Client: Which surface of the target does this binder cover?

Consultant: A stretch of strand, with neighbouring loops and a helix, on a HicB-like antitoxin domain protein from the Terrabacteria group. Everything I describe, structure or outcome, is computed and may not reflect real binding.

Client: Here are the sequences, each numbered sequentially, without antibody numbering.

Target: MQKITSNLPLSYYMELKYQIILIPDPSGGYVATIEELPGCLSQGDSIEEALDNIAEAKELWLECTYENKQEIELPRTSGNFERYIIRYI

Starting nanobody: QVQLQESGGGLVQAGGSLRLSCAASERLSSILLIGWFRQAPGREREFLAQIFLSLGITYYAESVKDRTTISRDNAKNTVYLEMNNLNADDTGIYFCAATPRRSRKSYVGYDYWGQGTQVTVSS

The predicted pose of the binder on its target:
């Protein structure tokens, strides 16, 4: 069971470490996404920009979902720090 | 504004399969994401699957991953959800949702939702 209810504070979810998937876009730049958070993604011209943008998207995604009392899936990969991997094509 | 219309619901026998269609009012190339959700009576809406259309990358909820497939037909502007081995717990209203491509850099959730199609699994 990877889902939990919203009986924990928002700060608990904001501290979770989700794996970020970076995907080079053939038209240029990068897409960043967090698979456990449906619809949460960003774009950037560089890896750094995409990572900055996905951090903002994650915060908004969690805040909105939390305030709507909807389930938030926990990270499928465990760890004490944020990571990213690059997925080609 | 993107309009979405689900179809393919109805009565299905337990152990059977379903194939739902999500027809979009715009070309799929102008849409970033399409996802499928369902809602059973008295329960909250549940995520099932999503597809990132430009790259064809899919993601599935763990609870249905082993029996569910999301796919697309660009010529028909349509995304499909197939689910096998149906049981009574699969009864509910199935929705597709979309986020169109935009010039913005960050996307949070799904912007447009269909009206839903009822799936009823009989035992």
């Amino acid at each position: 069971m990877q889902k939990i209810t919203s009986n924990l504070p928002l700060s608990y979810y904001m501290e979770l470490k989700y794996q970020i998937i970076l995907i080079p876009d053939p038209s240029g730049g990068y897409v960043a996404t967090i698979e456990e958070l449906p619809g949460c993604l960003s774009q950037g011209d560089s890896i750094e920009e995409a990572l900055d943008n996905i951090a903002e998207a994650k915060e908004l995604w969690l805040e909105c979902t939390y305030e709507n009392k909807q389930e938030i899936e926990l990270p499928r990969t465990s760890g004490n720090f944020e990571r990213y991997i690059i997925r080609y094509i | 504004q993107v309009q979405l219309q689900e179809s393919g619901g109805g009565l299905v026998q337990a152990g059977g399969s379903l194939r739902l269609s999500c027809a979009a009012s715009e070309r799929l190339s102008s849409i970033l994401l399409i996802g499928w959700f369902r809602q059973a009576p008295g329960r909250e809406r549940e995520f099932l699957a999503q597809i990132f259309l430009s790259l064809g990358i899919t993601y599935y909820a763990e609870s249905v991953k082993d029996r569910t497939t999301i796919s697309r037909d660009n010529a028909k502007n349509t995304v499909y959800l197939e689910m096998n081995n149906l049981n009574a717990d699969d009864t509910g209203i199935y929705f597709c949702a979309a986020t169109p491509r935009r010039s913005r850099k960050s996307y949070v959730g799904y912007d447009y939702w269909g009206q839903g199609t009822q799936v009823t699994v009989s035992s």

Changes are always in the binder, and the partners we name are the target's. The best design so far is the reference. L33 in CDR1 touches target G39 and L41, and Y110 in CDR3 rests on P38 and G39. Does L33->R with Y110->W strengthen the hold?

Consultant: No, predicted binding gets much weaker, and no reliable bound arrangement emerges. Both side chains grow, so crowding is plausible.

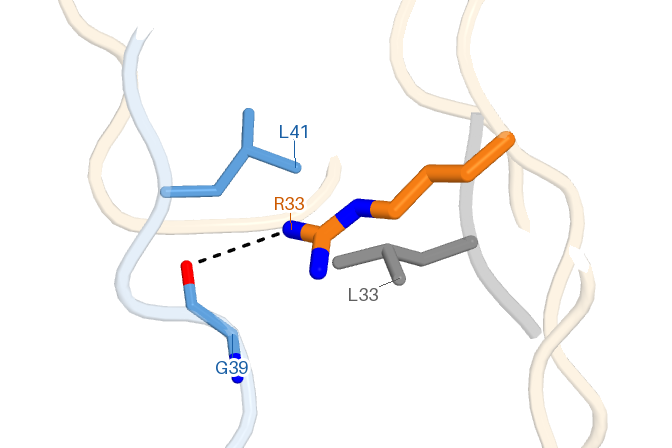
L33->R beside target G39 and L41, with the old side chain gray, the new one orange and the target blue. Each close-up shows one of several predicted models, with close polar atoms joined by dashes; the text goes by what most predictions agree on, which may be fewer bonds.

Client: In CDR3, T99 has no steady partner and S106 hydrogen-bonds to the backbone of target N53. If I introduce T99->I and S106->V, does binding go down?

Consultant: No, it is predicted to rise greatly, making this the reference. I99 meets G39 and L41, V106 lies against helix residues N53, E56 and A57, and binder Y107 gains a hydrogen bond to Q43. The added nonpolar contact probably outweighs the hydrogen bonds lost from S106 and binder Q50.

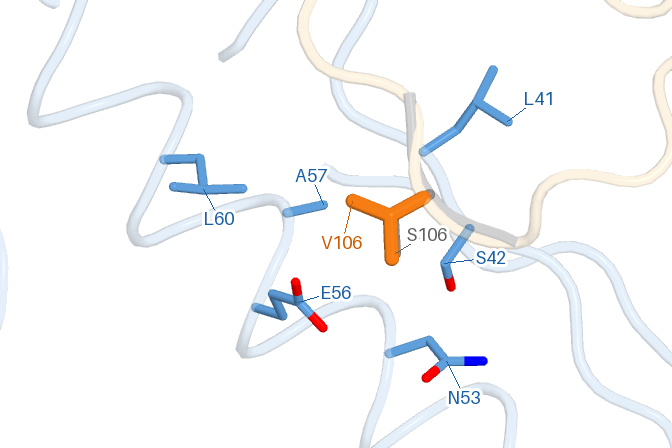
S106->V with target N53, E56 and A57.

Client: F52 in CDR2 contacts target I23, V31 and L41. K105 in CDR3 pairs its backbone with Q43 and forms salt bridges with D45 and E49. What is the expected outcome of F52->L with K105->G?

Consultant: Probably improved binding, and both carry forward. L52 only grazes its partners, while G105 keeps the backbone pairing without the salt bridges. Binder Q50 regains its bond to the G39 backbone. The contacts don't clearly explain the gain.

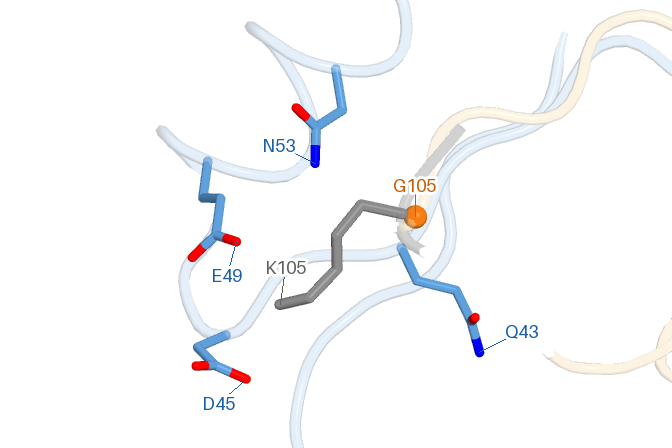
K105->G with target Q43, D45 and E49.

Client: Given those CDR2 contacts, Q50's hydrogen bond and L52's light touch, does the Q50->I, L52->D variant enhance binding?

Consultant: No, it sharply reduces predicted binding, leaving no trustworthy placement. Isoleucine's side chain cannot hydrogen-bond, and aspartate likely suits the greasy I23, V31 and L41 patch poorly.

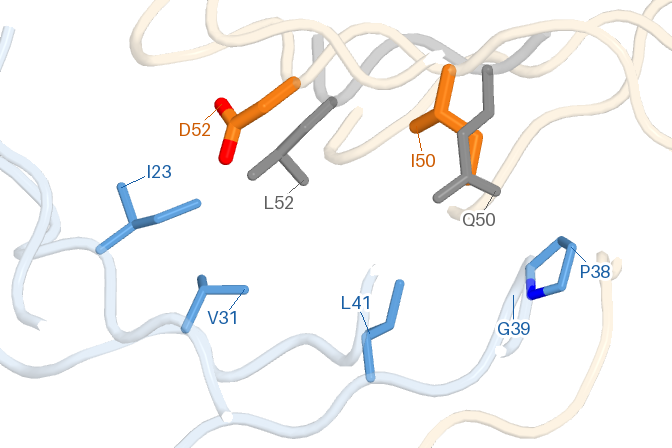
Q50->I and L52->D with target I23, V31, G39 and L41.

Client: With L52 near that patch and Y110 on target P38 and G39, is the binder worse than the reference after L52->V and Y110->T?

Consultant: Yes, it is expected to bind far worse. V52 skims V31 and L41, T110 has no steady partner, and binder Y60 and E62 lose contacts with R76. The smaller side chains may not reach far enough.

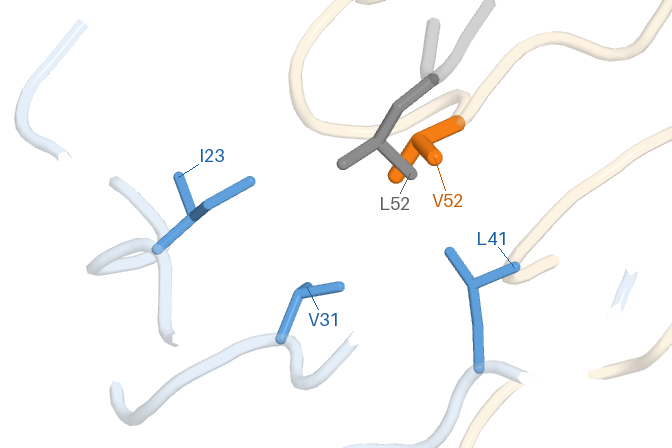
L52->V with target I23, V31 and L41.

Client: V108 in CDR3 nestles against target A57, L60 and W61. Does V108->N strengthen the hold, if Y110->Q also replaces the ring on P38?

Consultant: No, modelled binding is much weaker, with no dependable complex. Polar amides probably match these nonpolar surfaces badly.

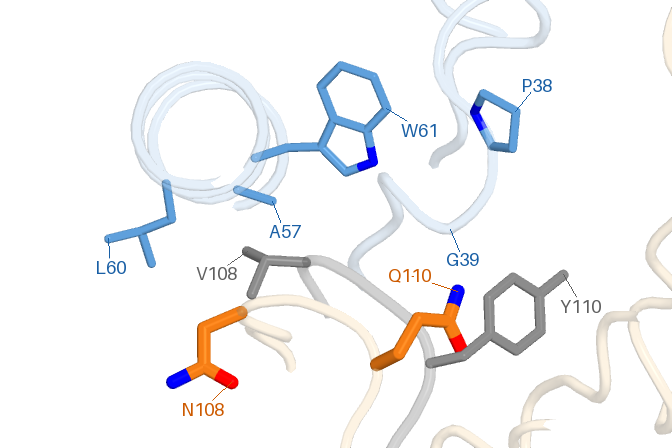
V108->N and Y110->Q with target P38, G39, A57, L60 and W61.

Client: I99 and Y110 both touch target G39. If I introduce I99->F and Y110->I, does binding go down?

Consultant: Yes, it drops steeply in the prediction, and the binder's position is uncertain. Both new residues are hydrophobic, which suggests shape matters here too.

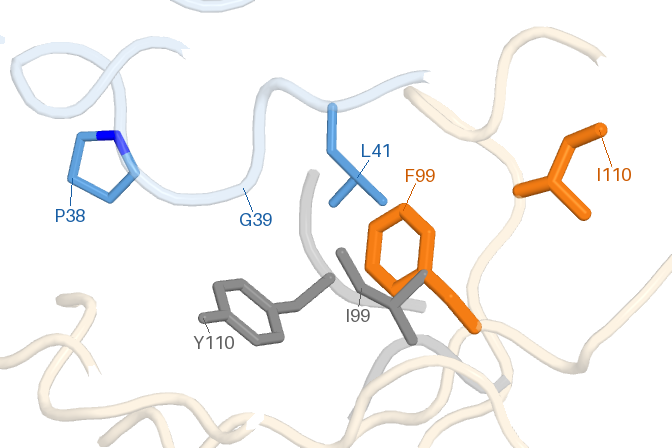
I99->F and Y110->I with target P38, G39 and L41.

Client: V106 sits on the target helix, Y110 on the P38 loop. What is the expected outcome of V106->I with Y110->T?

Consultant: Probably greatly diminished binding. I106 keeps N53, E56 and A57, but T110 again lacks a steady partner. That points toward the missing tyrosine, without clearing the isoleucine.

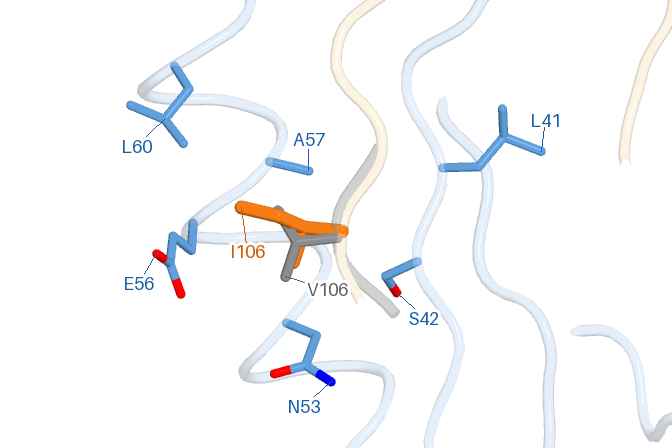
V106->I with target N53, E56 and A57.

Client: Q50 bonds to target G39, and V108 meets A57, L60 and W61. Does the Q50->S, V108->L variant enhance binding?

Consultant: No, predicted binding falls heavily, and no convincing arrangement appears. Serine may be too short, or leucine too large for valine's niche.

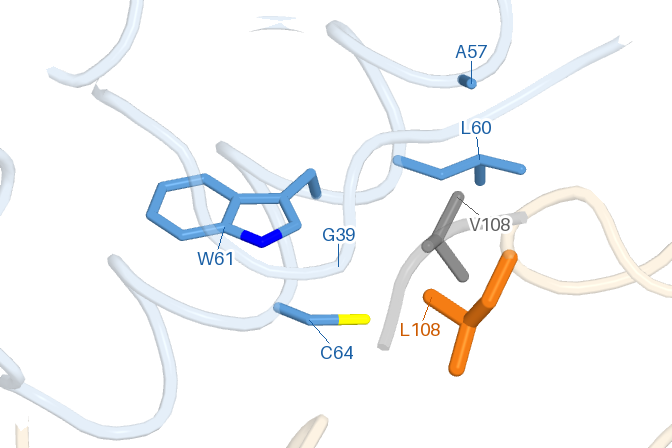
V108->L with target A57, L60 and W61.

Client: I99 touches target G39, and R104 in CDR3 forms a salt bridge with E56. Is the binder worse than the reference after I99->F and R104->S?

Consultant: Yes, far worse by prediction. F99 only brushes G39, and S104 gives up the salt bridge for a faint touch on Q43. Either an ill-fitting ring or the lost charge could be responsible.

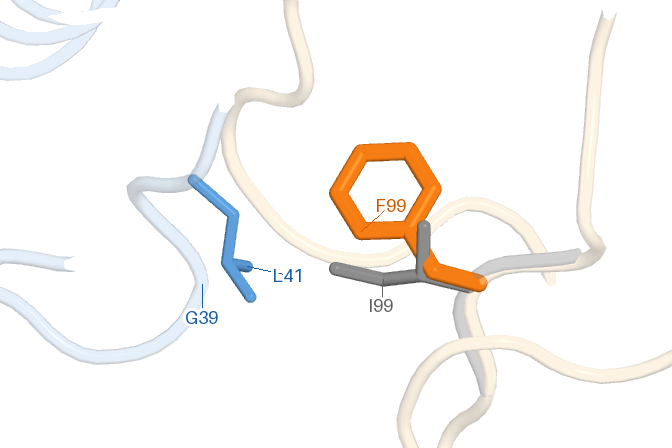
I99->F with target G39 and L41.

Client: S54 in CDR2 has no steady partner, while Y110 covers target P38 and G39. Does S54->D with Y110->V strengthen the hold?

Consultant: No, expected binding gets much weaker. D54 lands near the like-charged D25, and V110 makes no lasting contact. Repulsion there may compound the loss of the ring.

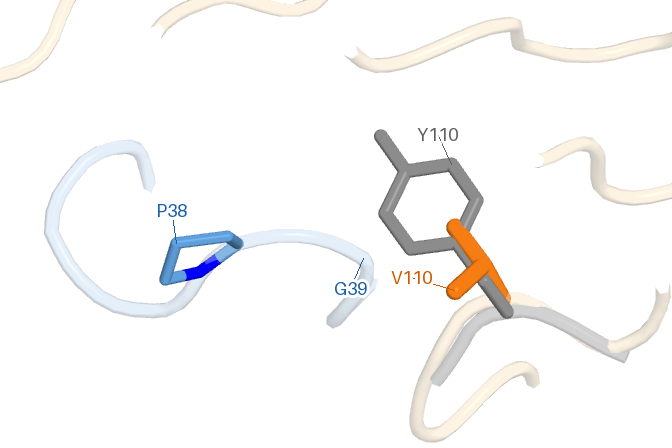
Y110->V with target P38 and G39.

Client: Y59 in CDR2 touches target E35, E36 and R76, hydrogen-bonding to R76 and the E35 backbone. If I introduce Y59->I, plus Y110->H over P38, does binding go down?

Consultant: Yes, the predicted drop is large. I59 keeps only a contact with E35, and H110 just grazes P38 and G39. Isoleucine lacks tyrosine's hydroxyl, and histidine's smaller ring probably covers too little.

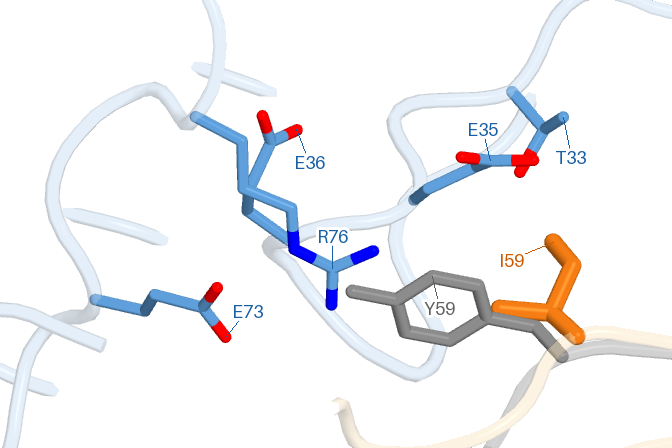
Y59->I with target E35, E36 and R76.

Client: L33 touches target L41, and S54 remains unpartnered. What is the expected outcome of L33->N with S54->E?

Consultant: Probably improved binding, so this becomes the reference. N33 hardly reaches L41 and E54 has no steady partner. Elsewhere, binder L52 settles onto L41, I57 meets R87 and R101 forms a salt bridge with D25, although Q50's bond disappears. The benefit may come indirectly, from shifted loops.

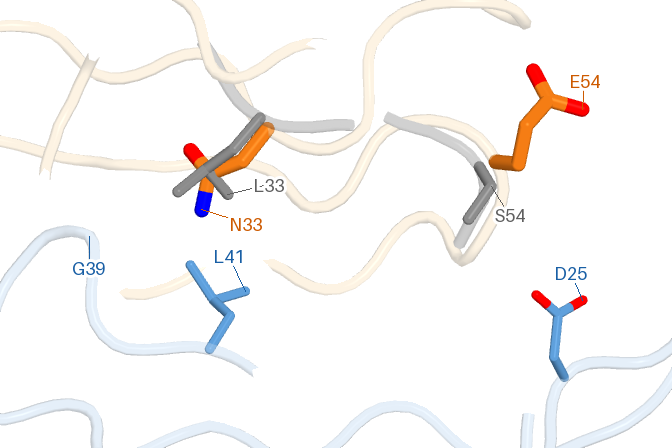
L33->N and S54->E with target D25, G39 and L41.

Client: L55 in CDR2 contacts target I23, D25, V31 and I89. Y107 in CDR3 pairs its backbone with L41, lies along L41, S42 and Q43, and hydrogen-bonds to Q43. Does the L55->N, Y107->T variant enhance binding?

Consultant: No, it greatly reduces computed binding. N55 skims I23 and I89, and T107 keeps only L41. The backbone pairing survives, so lost side-chain coverage is the likely cost.

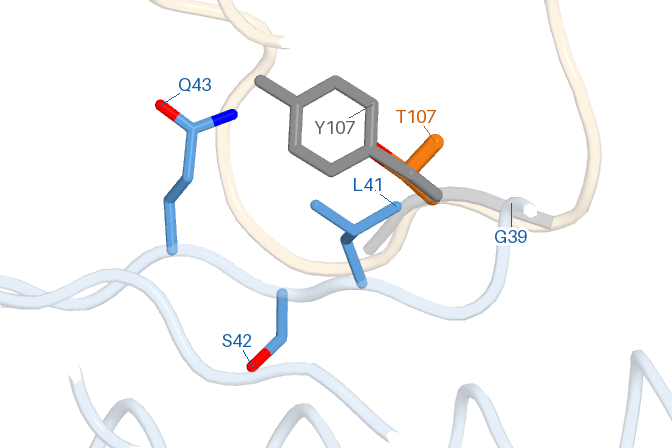
Y107->T with target L41, S42 and Q43.

Client: V106 rests on the target helix, and G109 in CDR3 pairs its backbone with G39. Is the binder worse than the reference after V106->S and G109->N?

Consultant: Yes, it is predicted to bind much worse. S106 hydrogen-bonds to N53 and E56 and touches A57, while N109 loses the backbone pairing. Those new bonds apparently cannot compensate, and position 109 may lack room for a side chain.

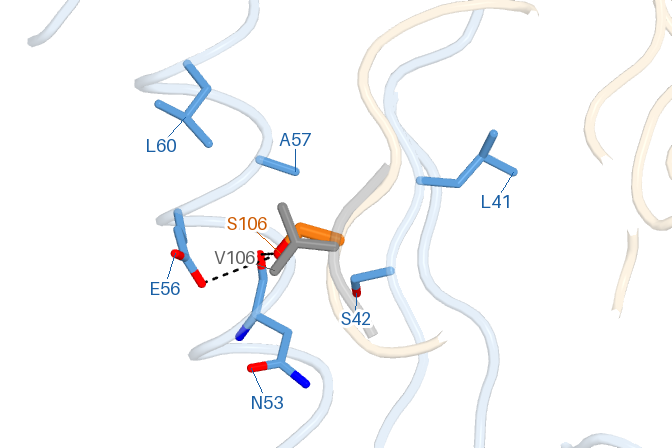
V106->S with target N53, E56 and A57.

Client: L55 covers the target patch around I23, and I99 touches G39. Does L55->G with I99->L strengthen the hold?

Consultant: No, predicted binding gets weaker. L99 still meets G39, but G55 retains only a trace of contact with I89, so the uncovered patch is the likelier cause.

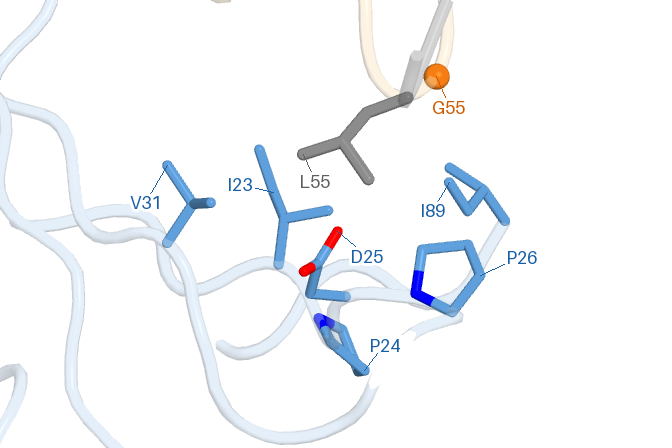
L55->G with target I23, D25, V31 and I89.

Client: Which design comes out best?

Consultant: The one with L33->N, F52->L, S54->E, T99->I, K105->G and S106->V. It is predicted to bind far better than the start, with a confidently modelled interface.

Its sequence: QVQLQESGGGLVQAGGSLRLSCAASERLSSILNIGWFRQAPGREREFLAQILLELGITYYAESVKDRTTISRDNAKNTVYLEMNNLNADDTGIYFCAAIPRRSRGVYVGYDYWGQGTQVTVSS

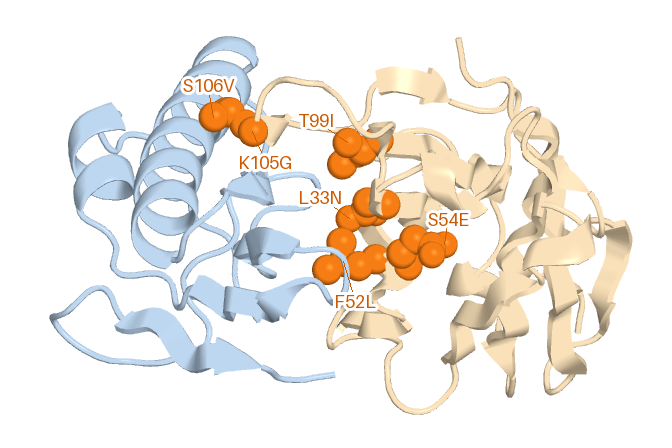
The whole final complex, with the target pale blue, the binder pale orange and side chains that differ from the start as orange spheres.

Client: What does this target want from a binder?

Consultant: Changes come in pairs, so individual roles are inferences. The predictions favor a CDR3 whose G105, Y107 and G109 pair their backbones with target Q43, L41 and G39. They favor compact nonpolar valines at binder 106 and 108 against the helix, isoleucine at 99, and tyrosines at 107 along the strand and 110 over P38. In CDR2, they favor L52, L55 and I57 on the nonpolar surface formed by target I23, V31, L41 and I89, with Y59 and framework E62 engaging R76.

They argue against replacing binder Y110, since every design doing so fares far worse. They also discourage altering Q50 or V108, placing phenylalanine at 99 or aspartate at 52 or 54, adding a side chain at 109, and stripping the nonpolar bulk from 55.